User: The target is a DNA-binding protein from Dysosmobacter, or possibly one domain of it, and the binder is an antibody Fv.

Target sequence: MSESRYYRDNLADILEFTEGRHLLSLEDVRRFTGIKKYSTLKNRFPFNGSKISAATLARSLSEVSK

Starting heavy and light chains: VH: QVQLVQSGAEVKKPGASVKLSCKASGFIFTKYIISWVRQAPGQGLEWMGEINPRLDTTNYAQKFQGRVTITADTSTSTAYMELSSLRSEDTAVYYCARQEFIFLEDEGGTWAVLFDSWGQGTLVTVSS VL: DIQMTQSPSSLSASVGDKVTITCHASQGISNKLAWYQQKPGKAPKPLIYAADILESGVPSRFSGGGSGADYTLTISSLQPEDFATYYCQQYYGDSFTFGQGTKVEIK

Structure prediction before any mutation:
């Protein structure tokens, strides 16, 4: 599978920000993205409950907004 | 060495707009949020808004919503703040500042936020 | 927005005095508070984050405390270089807000 170059760059940036944590809280994503409203985050990114993986977040950031 | 260098002083008439710049060096521009904070003469500090240059996401203080636009040019590592419909009470020194995020693992895994580096400030004078 | 109210607005003290500045938030902010020092003609300088953690290079005579909605900055033995205006700032809400400042002057 060809990975998007943006995906690898986004994943690297996320993991640097979290110092290697792969499971992100809502607060992690709030601080990384600058998107502050809880409802906007949950609408824009595919959280599983209150968590999202770094890989899933990187994928969402790399593709057209869904 | 982390550095934020701001554009020079401006004199404007009421109703005009001003666009200020903040050029970053000594750090990876796309990895930090840049805030704009102003200070009227003899007054306190007032946060205006912020931008994440990588994602182009912005947040504005309610007081400035509709009058302020914050942008970034990642190719020149420069943030901009434009304030429209200027009034005499907009006379102030305008600072840009870098937001540092500090993870506090011992605090149950939360983030501290700190403006750790500031530009030199730009005086904008609005007079009739 | 979360309103931040500092007290006092100004104070005069002698070198060696203990100085305490208070900061009241309009709601609880869960220790998401920073303190800044600003000298005339200069940009603010960070002192404390997370209510009580000193920034690197800040002298140990500075300390922070409090919880909930009420916080303090203390200078245990005031030095000549501590002449400045001090600001608290919350980062709990979506917007950041500063207190109005406390000016510390030598008596």
């Amino acid at each position: 599978m060809s990975e998007s170059r943006y995906y690898r760059d986004n994943l690297a940036d996320i993991l640097e920000f979290t110092e290697g944590r792969h499971l992100l809280s809502l607060e992690d994503v709030r601080r990384f993205t600058g998107i502050k409203k809880y409802s906007t985050l949950k609408n824009r990114f595919p959280f599983n409950g209150s968590k999202i993986s770094a890989a899933t977040l990187a994928r969402s950031l790399s593709e057209v907004s869904k | 060495q982390v550095q934020l260098v701001q554009s020079g002083a401006e004199v404007k008439k009421p109703g005009a707009s001003v666009k200020l710049s903040c050029k970053a060096s000594g750090f990876i521009f796309t990895k930090y949020i840049i805030s704009w904070v102003r200070q009227a003469p003899g007054q306190g500090l007032e946060w205006m808004g912020e931008i994440n240059p990588r994602l182009d996401t912005t947040n504005y203080a309610q007081k400035f919503q509709g009058r302020v636009t914050i942008t970034a040019d990642t190719s020149t590592s420069t943030a901009y703040m434009e304030l429209s419909s200027l009034r005499s009470e907009d006379t102030a020194v305008y600072y840009c500042a870098r937001q540092e995020f500090i993870f506090l693992e011992d605090e149950g895994g939360t983030w501290a936020v700190l403006f750790d580096s500031w530009g030199q400030g730009t005086l904008v004078t609005v007079s009739s | 927005d979360i309103q931040m109210t500092q007290s006092p607005s100004s104070l005069s003290a002698s070198v060696g005095d203990k100085v305490t500045i208070t900061c009241h938030a309009s709601q609880g902010i869960s220790n998401k508070l920073a303190w800044y020092q600003q000298k005339p003609g200069k940009a603010p300088k960070p002192l404390i984050y997370a209510a009580d953690i000193l920034e690197s290079g800040v002298p140990s005579r500075f300390s922070g405390g409090g919880s909930g909605a009420d916080y303090t900055l203390t200078i245990s033995s005031l030095q000549p270089e501590d002449f400045a205006t001090y600001y608290c700032q919350q980062y709990y809400g979506d917007s950041f807000t500063f207190g109005q400042g406390t000016k510390v002057e030598i008596k």

Where does the antibody sit?

Reply: The site centres on the target's helical stretch from E27 to T33 and the following loop, G34 to K37. It also takes in helical D9, N10, D13, E16, F17 and L61, and the loop residue R21. Heavy CDR-H2 lies along target F32 to K36, while CDR-H3 covers target F17, R21 and R31. Numbering runs sequentially along each chain, not by an antibody scheme.

All structures and outcomes here are computed predictions, plausible but untested by experiment.

User: Each trial is compared with the best design so far, the incumbent. What does heavy T57I do?

Reply: It scores above the starting design and becomes the incumbent. In CDR-H2, the threonine hydrogen-bonds to the backbone of target T33 and rests against I35. Isoleucine gives up that bond but lies against both residues, and light D94 loses a backbone hydrogen bond to target K36. The added nonpolar contact seems to outweigh these losses.

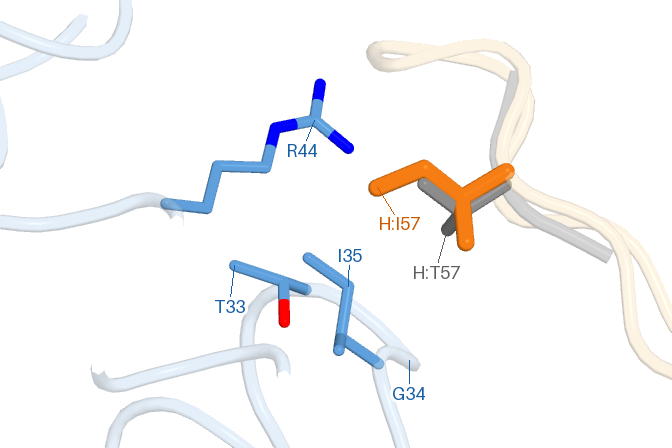
Heavy T57I near target T33, G34, I35 and R44, with the old side chain gray, the new one orange and target residues blue. Here and below, any dashes link polar atoms that lie close in one sampled model; the text goes by what most predictions agree on, which may be fewer bonds.

User: What about heavy V113E, in CDR-H3?

Reply: It scores level with the incumbent, so valine stays. Glutamate keeps valine's contact with target R31 and adds a salt bridge to it. Heavy K31 also gains a bridge to target D13, but light Y91 loses its backbone hydrogen bond to target R31. That loss, and the cost of stripping water from a charge, may cancel the gains.

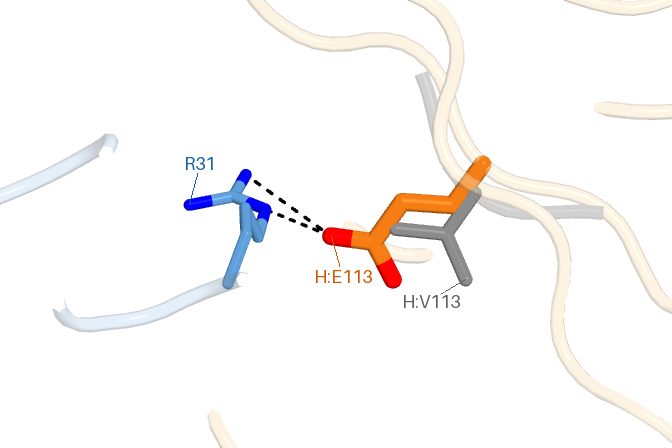
Heavy V113E beside target R31.

User: How does light N31D fare?

Reply: It scores far below the incumbent and is dropped. This CDR-L1 asparagine has no lasting contact with the target, yet with aspartate the complex can no longer be placed reliably. The contacts do not explain why.

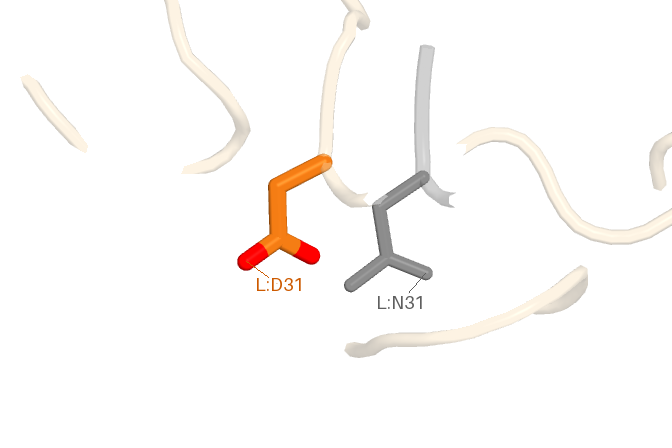
Light N31D, with no target residue near enough to be drawn.

User: And heavy F103Y?

Reply: This one scores above the incumbent and is carried forward. Both rings lie against target R21 from CDR-H3, and the only other change is that heavy R54 loses some close contact with target D13. Tyrosine's hydroxyl may suit the polar surroundings, but no new hydrogen bond appears to account for the gain.

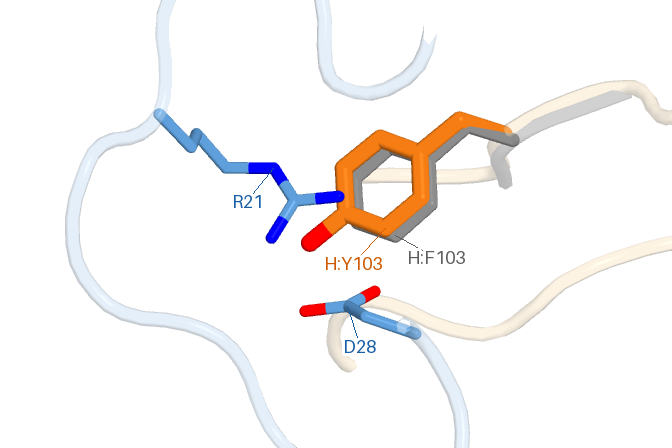
Heavy F103Y with target R21 and D28.

User: What happens with heavy Y103R?

Reply: The design scores below the incumbent, and tyrosine remains. Arginine still reaches target R21, but brings a positive charge close to another. Repulsion is the likely cost, whereas the neutral rings of phenylalanine and tyrosine can lie against an arginine comfortably.

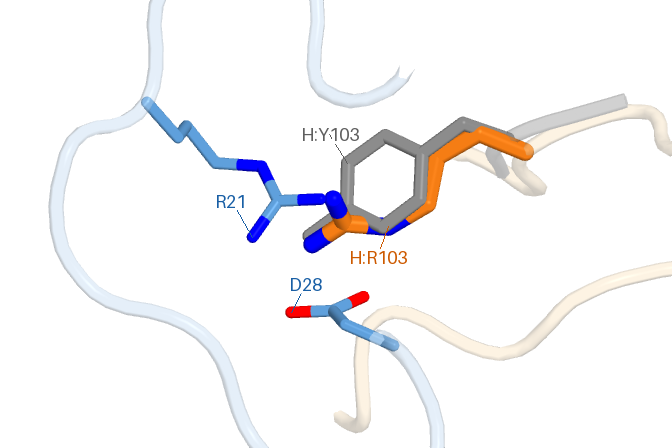
Heavy Y103R with target R21 and D28.

User: How about heavy K31N, in CDR-H1?

Reply: It scores far below the incumbent and is discarded. Lysine forms a salt bridge with target E16, which the shorter, neutral asparagine only grazes, and the antibody shifts on the target. That charge pair probably helps fix the binder's orientation.

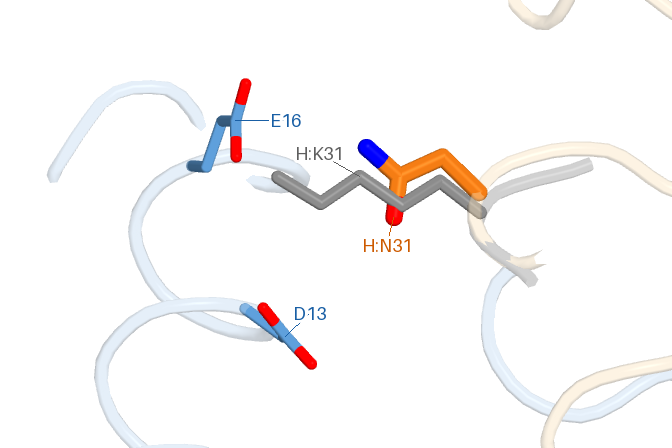
Heavy K31N with target D13 and E16.

User: What does heavy I57R give?

Reply: A design that scores far below the incumbent, so isoleucine is kept. Isoleucine sits against target T33 and I35, while arginine leaves no dependable binding geometry, so its contacts cannot be read. Since threonine is workable and isoleucine better, the spot probably favors a compact, mostly nonpolar side chain over a long, charged one.

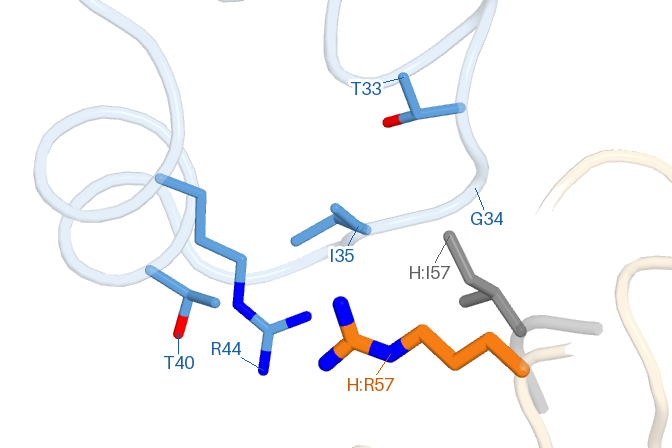
Heavy I57R with target T33, G34, I35, T40 and R44.

User: And heavy V113Y?

Reply: Tyrosine scores below the incumbent's valine and is set aside. Although larger, it only brushes target R31, which valine contacts properly. The ring may not fit where valine and the flexible glutamate both do.

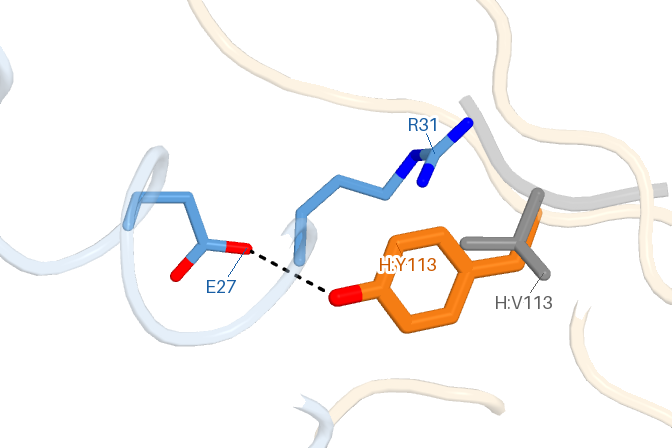
Heavy V113Y with target E27 and R31.

User: What comes of heavy I33F, in CDR-H1?

Reply: It scores above the incumbent and replaces it. Isoleucine only skims target R31 and G34, whereas phenylalanine settles against F32, T33 and G34. Heavy I57 also gains contact with target G34, and light D94 with target K37, while heavy V113 eases away from target R31. The ring plausibly fills a gap at the end of the target helix, where glycine leaves the backbone exposed.

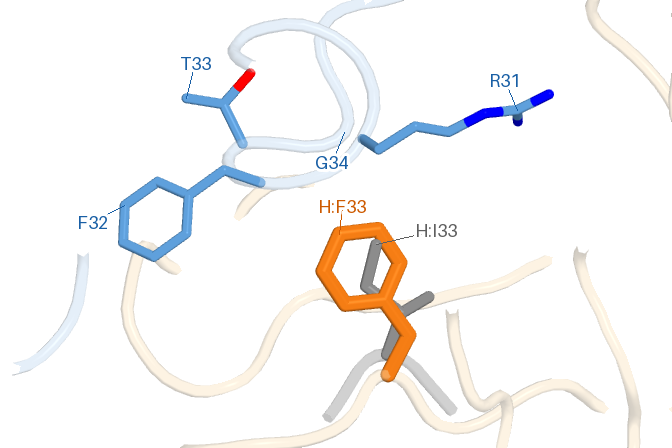
Heavy I33F with target R31, F32, T33 and G34.

User: How does heavy F33L compare?

Reply: It scores below the incumbent, so phenylalanine stays. Leucine makes only glancing contact with target R31 and G34, as isoleucine does. Heavy I57 loses its contact with target G34, and heavy V113 returns to target R31. With both aliphatic residues behaving alike, the ring's reach and flat shape seem to matter more than hydrophobicity alone.

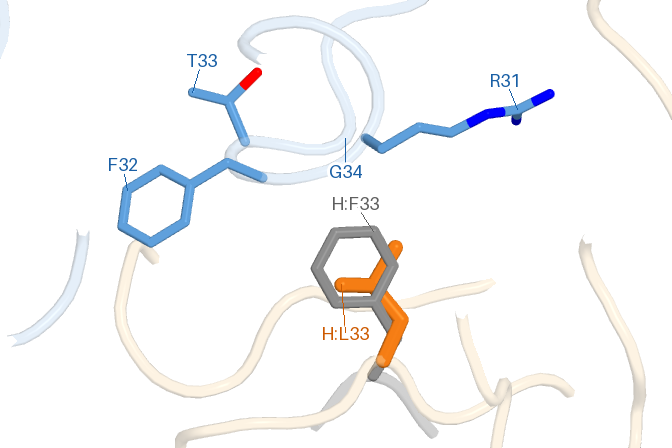
Heavy F33L with target R31, F32, T33 and G34.

User: What about light F96V, in CDR-L3?

Reply: The two designs score about the same, and the incumbent stands. Phenylalanine is only just within reach of target K36, and valine makes no persistent contact. So marginal a contact apparently contributes little.

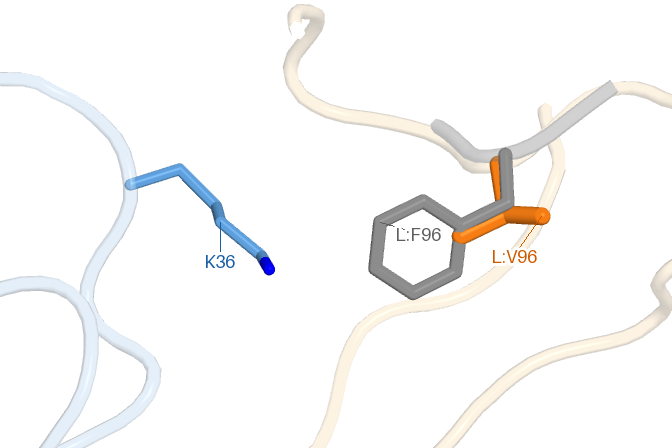
Light F96V near target K36.

User: And heavy E50G?

Reply: The result scores far below the incumbent and is not kept. This CDR-H2 glutamate forms a salt bridge with target K36, and glycine has no side chain to replace it. Losing the charge partner is the likely cause, though glycine may also leave a cavity or loosen the backbone.

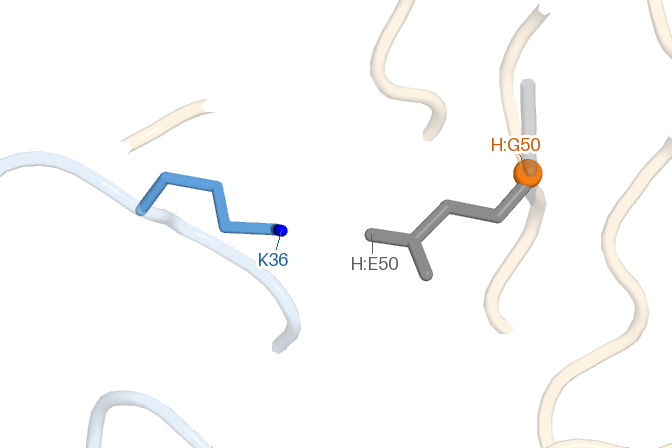
Heavy E50G near target K36.

User: What does light D94N do?

Reply: It scores on a par with the incumbent, which keeps its aspartate. From CDR-L3, aspartate forms salt bridges with target R30 and K37 and lies against K36 and K37. Asparagine hydrogen-bonds to R30 and stays against K36, but lets go of K37. Meanwhile heavy T110 and the backbone of heavy W111 gain hydrogen bonds to target E27, and heavy V113 regains contact with target R31. These may make up for the lost charge.

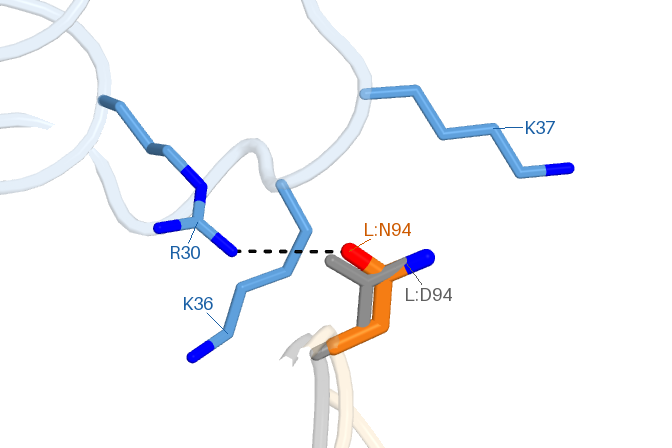
Light D94N with target R30, K36 and K37.

User: How does heavy V113I fare?

Reply: It scores even with the incumbent, so valine remains. With heavy F33 in place, valine has only a faint contact with target R31, and the longer isoleucine restores a fuller one. As with glutamate, doing more with that arginine from here brings no net benefit.

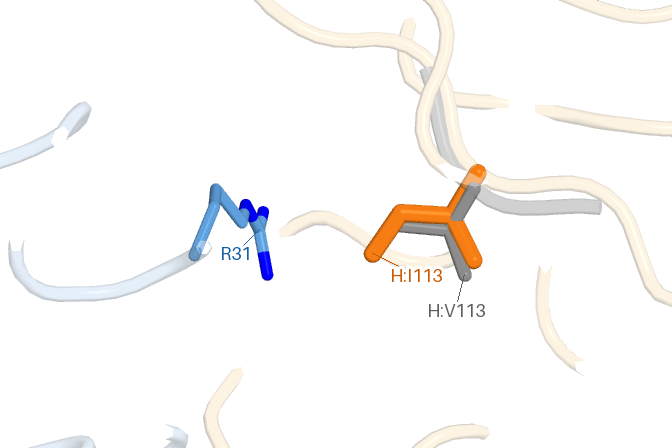
Heavy V113I beside target R31.

User: What about heavy F101N, in CDR-H3?

Reply: It scores much the same as the incumbent and is not adopted. Asparagine lies against target F17 and R31 just as phenylalanine does. A ring seems dispensable here, perhaps because heavy W111 covers the same target residues.

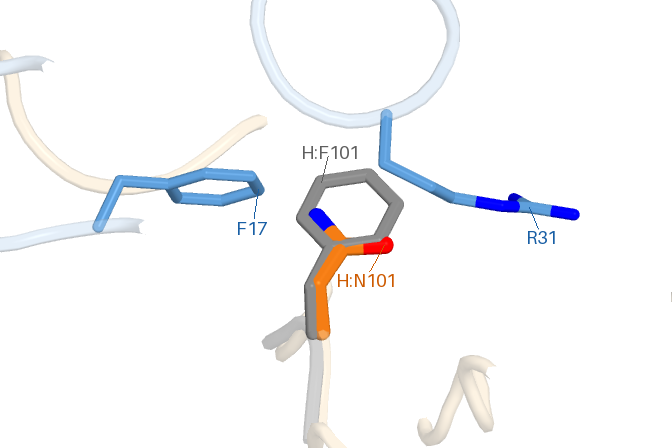
Heavy F101N with target F17 and R31.

User: Which design comes out best overall?

Reply: The one carrying heavy I33F/T57I/F103Y, with the light chain unchanged. It scores far above the starting design and its interface is confidently predicted, though whether it really binds is unknown.

Its sequences: VH: QVQLVQSGAEVKKPGASVKLSCKASGFIFTKYFISWVRQAPGQGLEWMGEINPRLDITNYAQKFQGRVTITADTSTSTAYMELSSLRSEDTAVYYCARQEFIYLEDEGGTWAVLFDSWGQGTLVTVSS VL: DIQMTQSPSSLSASVGDKVTITCHASQGISNKLAWYQQKPGKAPKPLIYAADILESGVPSRFSGGGSGADYTLTISSLQPEDFATYYCQQYYGDSFTFGQGTKVEIK

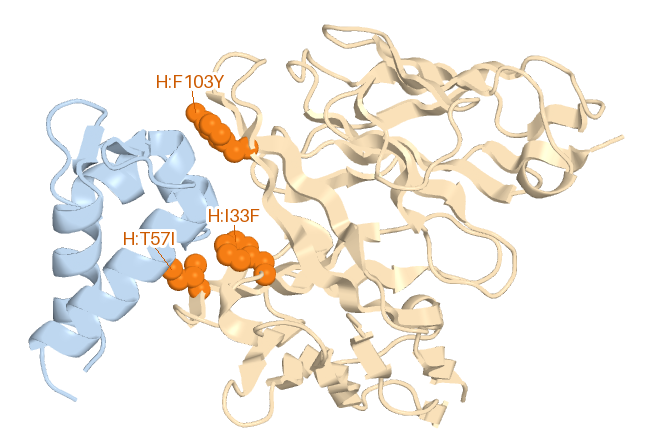
The whole final complex, with the target pale blue, the binder pale orange and side chains that differ from the start as orange spheres.

User: So what does this target want from a binder?

Reply: The predictions favor close nonpolar cover of target F32 to I35, with an aromatic ring at heavy 33 and a compact hydrophobe such as isoleucine at heavy 57. They also favor opposite charges on either side, heavy K31 for target E16 and heavy E50 for target K36, and a neutral ring against target R21, with tyrosine the best tried at heavy 103.

Other modelled contacts go untested by mutation. Heavy N52 and N59 hydrogen-bond to the backbone of target F32 to G34, heavy R54 engages target N10 and D13, and heavy L55 meets target T33 and L61. Heavy W111 covers target F17, E27 and R31 and hydrogen-bonds to D28, while the backbones of light Y91 and G93 bond to target R31 and R30, respectively.

There is latitude at heavy 101, light 94 and light 96, and heavy 113 accepts valine, isoleucine or glutamate. The predictions argue against removing the charge at heavy 31 or 50, and against arginine at heavy 57 or 103, an aliphatic residue at heavy 33, tyrosine at heavy 113, and aspartate at light 31, even though that position makes no steady contact with the target.